Substitutions in an antibody Fv against a DUF2922 domain-containing protein

The target is a DUF2922 domain-containing protein from Clostridiaceae, or possibly one domain of it. Its site consists mostly of strands, with a loop and one face of a helix also contributing.

Target sequence: MEKYLQMVFKTDQDKKVSLRVGVPRDDLDAAEVKTVMDLIIAKNIIHSNAGDLIAVDSAFLVETSTTDLEVAEL

Starting Fv: VH: QVQLVQSGAEVKKPGASVKVSCKASGYTFTRFFMHWVRQAPGQGLEWMGRIFPGRGLTKYAPRLQDRVTMTRDTSTSTVYMELSSLRSEDTAVYYCARDAYLTGGLLYWGQGTTVTVSS VL: DVVMTQSPLSLPVTLGQPASISCKSSQSLKLDDGIDDLNWFQQRPGQSPRRLIYKNSRRISGVPDRFSGSGSGTDFTLKISRVEAEDVGVYYCMQDLEFPETFGQGTRLEIK

Modelled complex:
């Protein structure tokens, strides 16, 4: 079974950019995903021809049974 | 909890301007796009534009670009939509709506503000 | 602008029966990784719109599982497996991949 986290960001050029990372853990939760995505934006270490990442769009945990990361705003 | 509370109903004459406010609470105001969407009586939804409050970046629907201005006040967590040179066709309910965290756009909606343009 | 075309515009349905609403976009809604960036909204009479489905097939938390989205690229469908009285309202598809964001013209669902 292949499992990865797909993270979608919005850029300062009004584009959406996806990043994928492998996930060895089955218990990854929404709070951990929020932390990672916020860190990626804050550190400004990922650049693309579509501009700088400035906001979170969405995230998915993808596997053979496809699992969504649903997060109600706290 | 996320809340978007809009200013009250407005009655305006043609040629005037209207400024509708949307006060946000329950989240980090500067990290999410805020959109404005309007709905004329008996009609569908029309996207008007968006603002990113953290940087003041705006984009407006081309049909409204010459008449709409969106601003924000980060100290009060409030966004504003101003529509100038009002016409009777601008009579509508105006909504602010915020992107969701991790599910994309337009999850949290304000209660709507009725703007009536009549002579 | 990406044109979003819904059909039918009016949909009378018997309680307990399925309903199906089509949405076609004038261009592909696929993200760079192939996910379709298509949203479905419900607006009950007198209420603000409510998002039901994001990324084509994913339900927003709290949306009943009788609602499902499917399709790909430019052709999308919202299905309600068994219509209930509370489902009365107008349904909109919406894209926010390409500027400017655009909605379909709406499908009015009514109980006949």
């Amino acid at each position: 079974m292949e499992k990865y986290l797909q993270m979608v960001f919005k850029t300062d050029q009004d584009k959406k950019v996806s990043l994928r990372v492998g996930v060895p853990r089955d218990d990854l939760d929404a709070a951990e995903v929020k932390t990672v995505m916020d860190l990626i934006i804050a550190k400004n270490i990922i650049h693309s021809n579509a501009g700088d990442l400035i906001a979170v769009d969405s995230a998915f945990l993808v596997e053979t049974s496809t699992t969504d990361l649903e997060v109600a705003e706290l | 909890q996320v809340q978007l509370v809009q200013s009250g109903a407005e009655v305006k004459k043609p040629g005037a301007s209207v400024k509708v406010s949307c006060k946000a609470s329950g989240y980090t105001f500067t990290r999410f796009f805020m959109h404005w969407v309007r709905q004329a009586p008996g009609q569908g939804l029309e996207w008007m534009g968006r603002i990113f409050p953290g940087r003041g970046l705006t984009k407006y629907a081309p049909r409204l670009q010459d008449r709409v201005t969106m601003t924000r006040d980060t100290s009060t967590s409030t966004v504003y939509m101003e529509l100038s040179s009002l016409r009777s066709e601008d009579t509508a309910v105006y909504y602010c709506a915020r992107d969701a965290y991790l599910t994309g756009g337009l999850l949290y909606w304000g209660q709507g503000t009725t703007v009536t343009v009549s002579s | 602008d990406v044109v979003m075309t819904q059909s039918p515009l009016s949909l009378p349905v018997t309680l307990g029966q399925p309903a199906s609403i089509s949405c076609k976009s004038s261009q592909s809604l696929k993200l760079d990784d192939g996910i379709d960036d298509l949203n479905w909204f419900q607006q009950r009479p007198g209420q603000s719109p409510r998002r039901l489905i994001y990324k084509n097939s994913r339900r927003i938390s709290g949306v009943p599982d009788r609602f499902s989205g499917s399709g790909s690229g430019t052709d999308f469908t919202l299905k309600i497996s068994r219509v209930e009285a509370e489902d009365v309202g107008v349904y909109y598809c919406m894209q926010d991949l390409e500027f400017p964001e655009t909605f379909g013209q709406g499908t009015r669902l009514e109980i006949k």

Binder residues carry the prefix HC (heavy chain) or LC (light chain), and residues without a prefix belong to the target. Numbering is sequential along each chain and follows no antibody scheme. All structures and effects here come from comparing computed models, and none is measured. Each step is judged against the baseline, the best design up to that point.

Step 1. What is the predicted effect of LC R59M on binding to the target?

Result: Neutral, with predicted binding about the same. Neither arginine nor methionine keeps in contact with the target from this CDR-L2 position. Nearby, LC K55 loses its hydrogen bond to S58 at no apparent cost. The starting design remains the baseline.

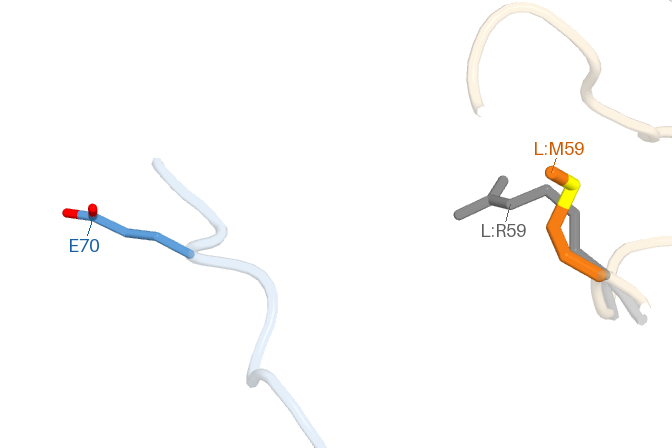
LC R59M is shown with target E70, with the old side chain in gray, the new one in orange and the target residue in blue. In every panel, a dashed line is a polar contact in that particular model; the text goes by what most predictions agree on, which may be fewer bonds.

Step 2. Is the LC K55E variant expected to keep, gain or lose binding?

Result: It is likely to lose binding, so the lysine stays. In CDR-L2, LC K55 forms a salt bridge with D57, hydrogen-bonds to S58 and lies against F60, although it is also close to the positive K16. The glutamate variant cannot be placed reliably, so its contacts are unknown. Plausibly, setting an acid opposite D57 costs more than relieving the repulsion from K16 gains.

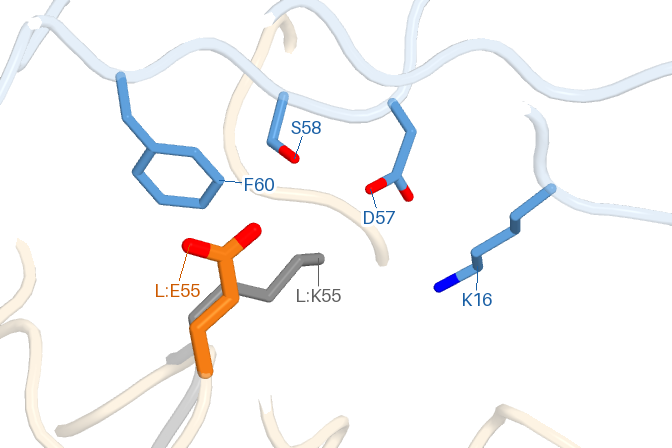
LC K55E is laid onto the baseline's pose, with target K16, D57, S58 and F60.

Step 3. Put plainly, does LC G34N help or harm predicted binding?

Result: It helps by a large predicted margin and enters the baseline. The CDR-L1 glycine has no lasting contact, whereas asparagine hydrogen-bonds to Q6 and R20. In addition, LC D32 gains a hydrogen bond to Q6, LC L31 meets V8 and HC L102 meets S58, while the bond from LC K55 to S58 disappears. Replacing a flexible glycine may settle the whole loop against the strands, so the gain need not come from the amide's own hydrogen bonds.

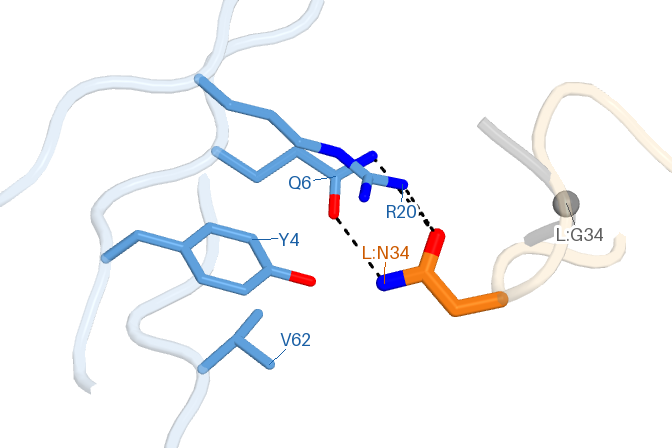
LC G34N is shown with target Y4, Q6, R20 and V62.

Step 4. Does HC D99Y compromise binding relative to the baseline?

Result: No, it is predicted to match the baseline, which stays unchanged. The CDR-H3 aspartate forms a salt bridge with K10. Tyrosine instead hydrogen-bonds to K16 and D57 and rests against the latter. HC L102 gains a backbone hydrogen bond with D57, while LC N34 loses its bond to R20 and LC D96 its backbone bond to K16. The gains and losses appear to cancel.

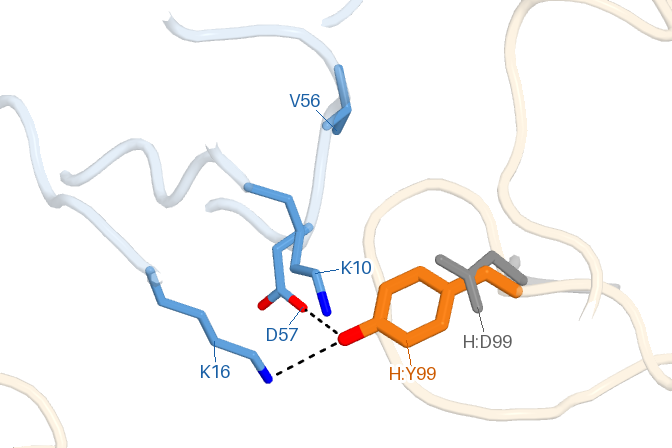
HC D99Y is shown with target K10, K16, V56 and D57.

Step 5. Which is predicted to bind more tightly, the LC D32Y variant or the baseline?

Result: The baseline, so the aspartate is retained. From CDR-L1 it hydrogen-bonds to Q6 and S18 and pairs with the charge of R20. Tyrosine lies against V8 and S18 and bonds to the S18 backbone, but cannot form a salt bridge. LC N34 also loses its bonds to Q6 and R20, LC D96 loses its salt bridge with K16, and LC D37 comes near the like-charged D57. The bulky ring probably disturbs a polar network worth more than the added packing.

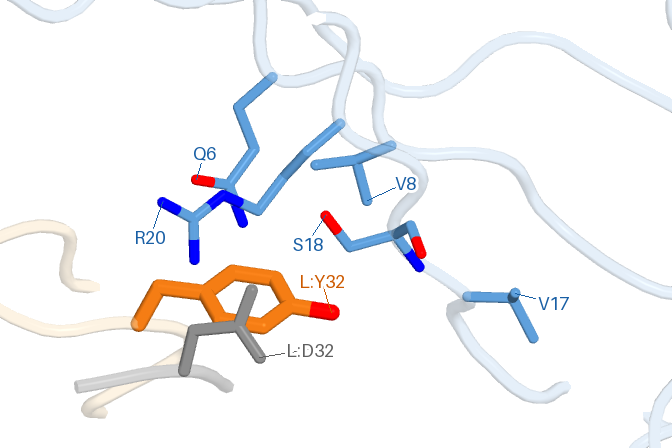
LC D32Y is shown with target Q6, V8, V17, S18 and R20.

Step 6. True or false: the variant with HC L102F and LC N34V would outperform the baseline in binding?

Result: False, the two are predicted to tie, and neither substitution is kept. In CDR-H3, leucine touches K34 and S58, while the larger phenylalanine reaches A30, V33, K34 and A59. LC V34 trades the asparagine's hydrogen bonds for nonpolar contact with F60 and V62. Elsewhere, LC D32 loses its salt bridge with R20 and LC K55 leaves F60. New packing may offset the lost polar contacts, but the two substitutions cannot be judged separately.

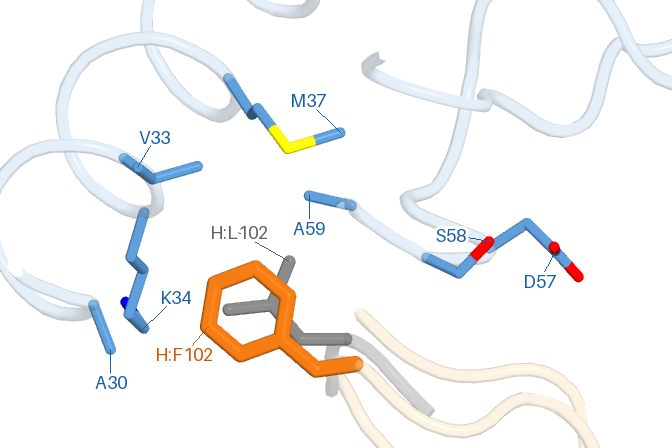
HC L102F is shown with target A30, V33, K34, M37, D57, S58 and A59.

Step 7. How would you characterise the effect of LC D37Q on binding?

Result: Unfavourable, as predicted binding suffers, and the baseline stands. The CDR-L1 aspartate forms a salt bridge with K16, which neutral glutamine reduces to a hydrogen bond. R20 also loses its salt bridge with LC D32 and its hydrogen bond with LC N34. This suggests that K16 is better served by a negative partner, and that a change here carries along the loop.

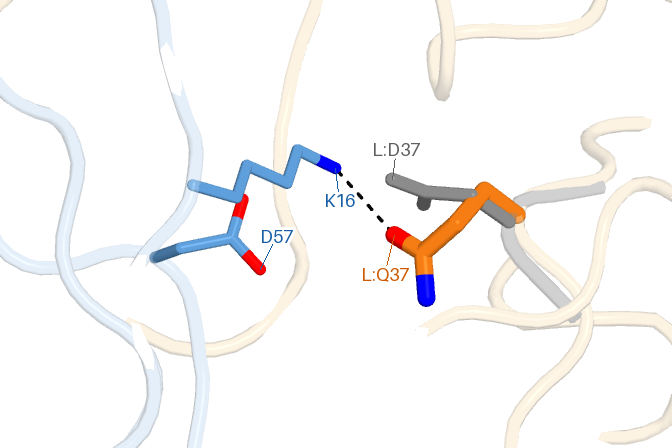
LC D37Q is shown with target K16 and D57.

Step 8. Should we expect HC L57I together with HC K59Y to keep, gain or lose binding?

Result: The pair is likely to lose binding and is set aside. In CDR-H2, HC L57 rests on D12, and HC K59 lies against D14 and forms a salt bridge with it. Isoleucine only grazes D12 and I54. Tyrosine still touches D14 and bonds to the D12 backbone, but offers no charge. HC R50 also stops packing against D14, and new contacts from HC L102 to A30 and LC N34 to Y4 do not make up the difference. A poorer fit to this acidic patch is a reasonable explanation, though either substitution could be responsible.

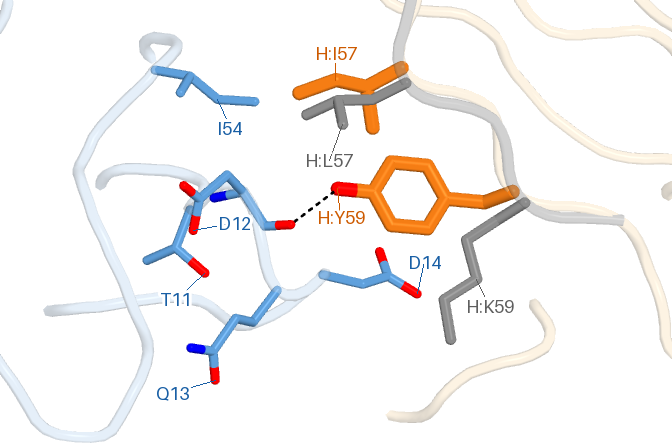
HC K59Y and HC L57I are shown with target T11, D12, Q13, D14 and I54.

Step 9. Does LC F99L help binding or harm it?

Result: It is predicted to help and is carried forward. Phenylalanine at this CDR-L3 position makes no consistent contact, whereas leucine settles against D14. The smaller, more adaptable side chain may fit this spot better. The other changes look unhelpful: HC R50 loses its packing against D14 and nears K10, LC D37 nears D57, and HC L102 leaves S58. The contacts therefore explain the gain only in part.

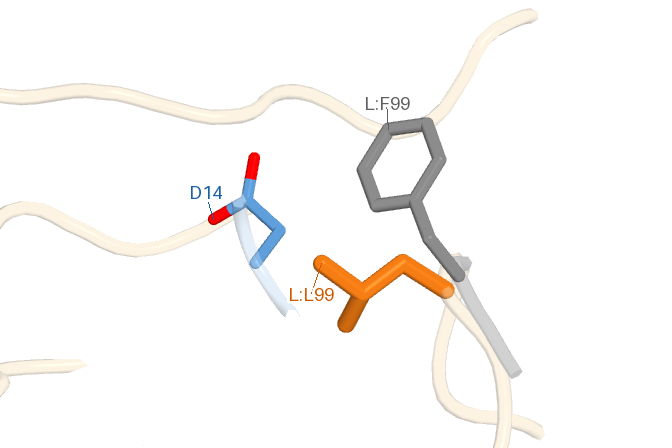
LC F99L is shown with target D14.

Step 10. Do HC R31K and HC L106I together compromise binding relative to the baseline?

Result: No, they are a predicted improvement, and both join the baseline. In CDR-H1, lysine keeps the salt bridge that arginine makes with D38 on the helix. HC position 106, in CDR-H3, has no stable contact before or after. Like-charge approaches of HC R50 to K10 and LC D96 to D57 disappear, as does the hydrogen bond from HC Y101 to the K34 backbone. Reduced repulsion may contribute, but neither substitution can be credited alone.

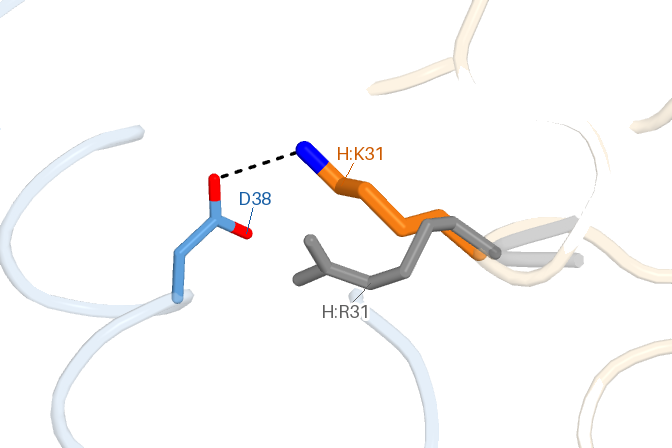
HC R31K is shown with target D38.

Step 11. Between the LC I35P variant and the baseline, which is expected to bind more tightly?

Result: Neither, as they look equivalent in the models, and isoleucine stays. Both side chains sit against F60 from CDR-L1. With proline, LC N34 gains a hydrogen bond to S18, while LC L31 leaves V8 and LC D32 loses its links to Q6 and R20. Proline seems to supply adequate nonpolar contact, though it is unclear why the losses cost so little.

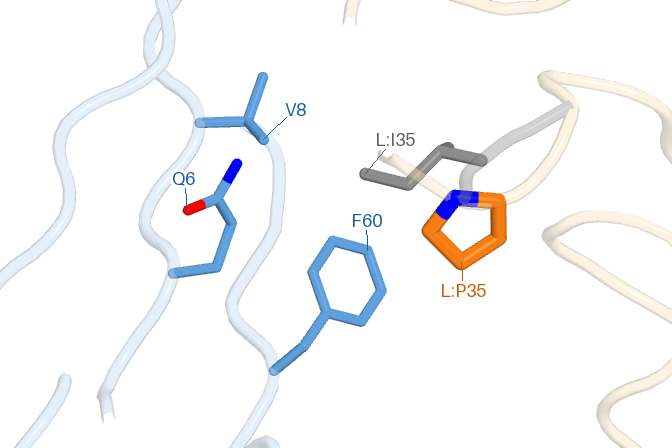
LC I35P is shown with target Q6, V8 and F60.

Step 12. True or false: the LC I60D variant would bind better than the baseline?

Result: False, the prediction is a tie, and the baseline is unchanged. Neither residue engages the target from this CDR-L2 position, which probably explains why a new charge is tolerated. Farther off, HC L102 gains a backbone hydrogen bond with A59 and HC R50 approaches K10, with no evident net effect.

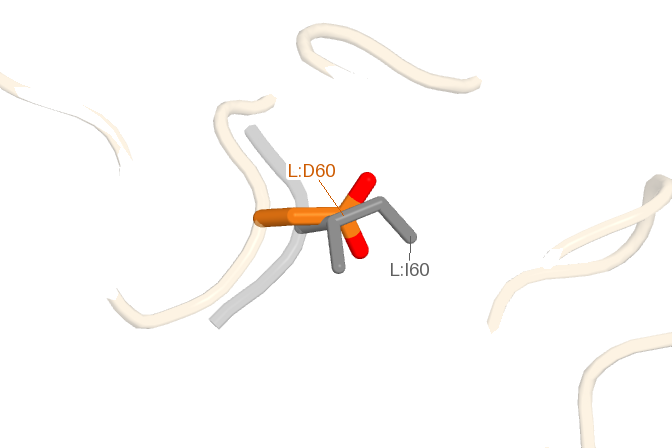
LC I60D is shown with no target residue close enough to draw.

Step 13. What effect do LC N34V and LC D37E together have on binding?

Result: Neutral, with predicted binding essentially unaltered, so neither is adopted. Valine gives up the asparagine's hydrogen bond to Q6 and only brushes Y4, Q6, R20 and F60. Glutamate, like aspartate, forms a salt bridge with K16 while lying near D57. Other contacts shift in both directions: for example, LC K55 gains a bond to S58 and LC D32 loses its salt bridge with R20. Unless the two effects mask each other, charge matters more than length at LC position 37, and the amide at LC position 34 is replaceable.

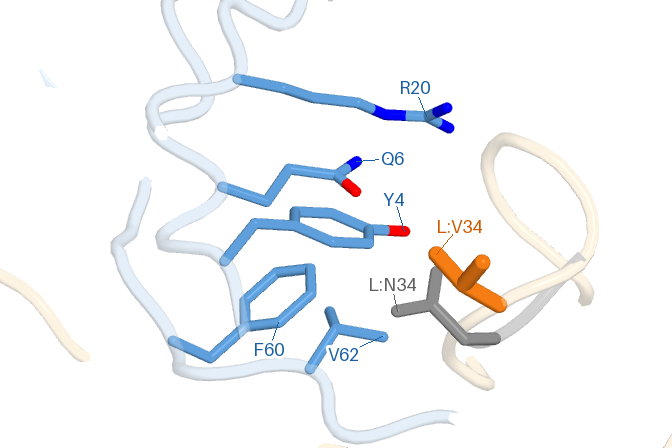
LC N34V is shown with target Y4, Q6, R20, F60 and V62.

Step 14. Is a variant with HC F33Y and HC Y101F expected to keep, gain or lose binding?

Result: It is likely to lose binding, and the baseline holds. In CDR-H1, HC F33 contacts K10, I54 and A55, of which tyrosine retains only K10. In CDR-H3, HC Y101 lies against K34, D38 and V56 and hydrogen-bonds to D38, while phenylalanine retains only K34. HC L102 also leaves K34, although HC R55 gains contact with I54. Adding a hydroxyl beside a nonpolar patch and removing one that serves D38 could each be costly, and this step does not separate them.

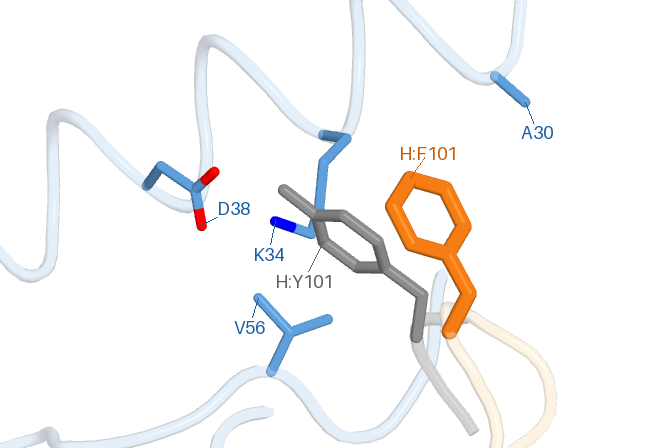
HC Y101F is shown with target A30, K34, D38 and V56.

Step 15. In plain terms, does HC F33L help or harm binding?

Result: It harms predicted binding, so phenylalanine stays. The ring covers K10, I54 and A55, whereas leucine hardly reaches K10 and I54. HC F52 loses its contact with A55 as well, and a restored hydrogen bond from HC Y101 to the K34 backbone does not compensate. Hydrophobicity alone seems insufficient here, and the patch probably needs the reach and flat face of the ring.

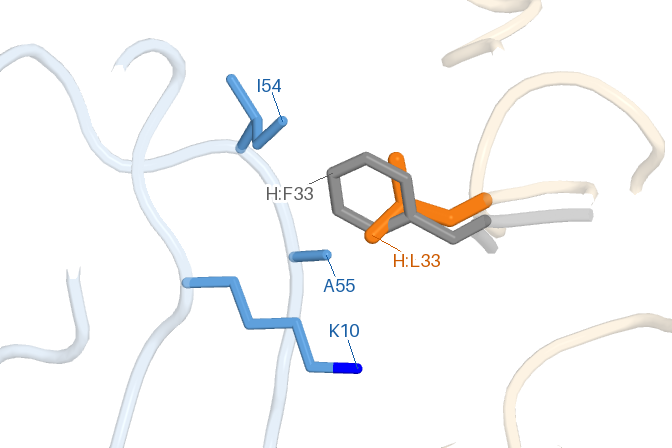
HC F33L is shown with target K10, I54 and A55.

The best design overall carries LC G34N, LC F99L, HC R31K and HC L106I. It is predicted to bind far better than the start, and its interface is modelled with confidence.

Final Fv: VH: QVQLVQSGAEVKKPGASVKVSCKASGYTFTKFFMHWVRQAPGQGLEWMGRIFPGRGLTKYAPRLQDRVTMTRDTSTSTVYMELSSLRSEDTAVYYCARDAYLTGGILYWGQGTTVTVSS VL: DVVMTQSPLSLPVTLGQPASISCKSSQSLKLDDNIDDLNWFQQRPGQSPRRLIYKNSRRISGVPDRFSGSGSGTDFTLKISRVEAEDVGVYYCMQDLELPETFGQGTRLEIK

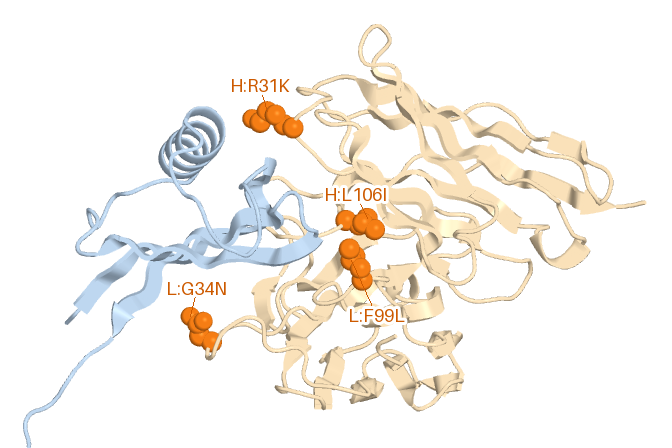
The whole final complex is shown with the target in pale blue, the binder in pale orange and the side chains that differ from the start as orange spheres.

On the light chain, the predictions favour acids facing the target's basic strand residues: LC D32 and LC D33 at R20, and LC D37 and LC D96 at K16. They also favour a positive LC K55 beside D57, and leucine over phenylalanine at LC position 99, next to D14. The largest gain comes from asparagine in place of glycine at LC position 34, although valine holds level there in paired substitutions.

On the heavy chain, the predictions favour phenylalanine at HC position 33, over K10, I54 and A55. The preferred design also sets HC K31 and the hydroxyl of HC Y101 against D38, and meets D12 and D14 with a basic CDR-H2 that includes HC L57 and HC K59. Those choices, like HC I106, rest on paired substitutions or on contacts alone.

The changes to avoid, by these predictions, are neutralising LC D37, putting a bulky ring at LC D32, reversing the charge of LC K55 and shrinking HC F33, along with the pairs HC L57I with HC K59Y and HC F33Y with HC Y101F. Substitutions that merely trade one set of contacts for another tend to offer no predicted gain.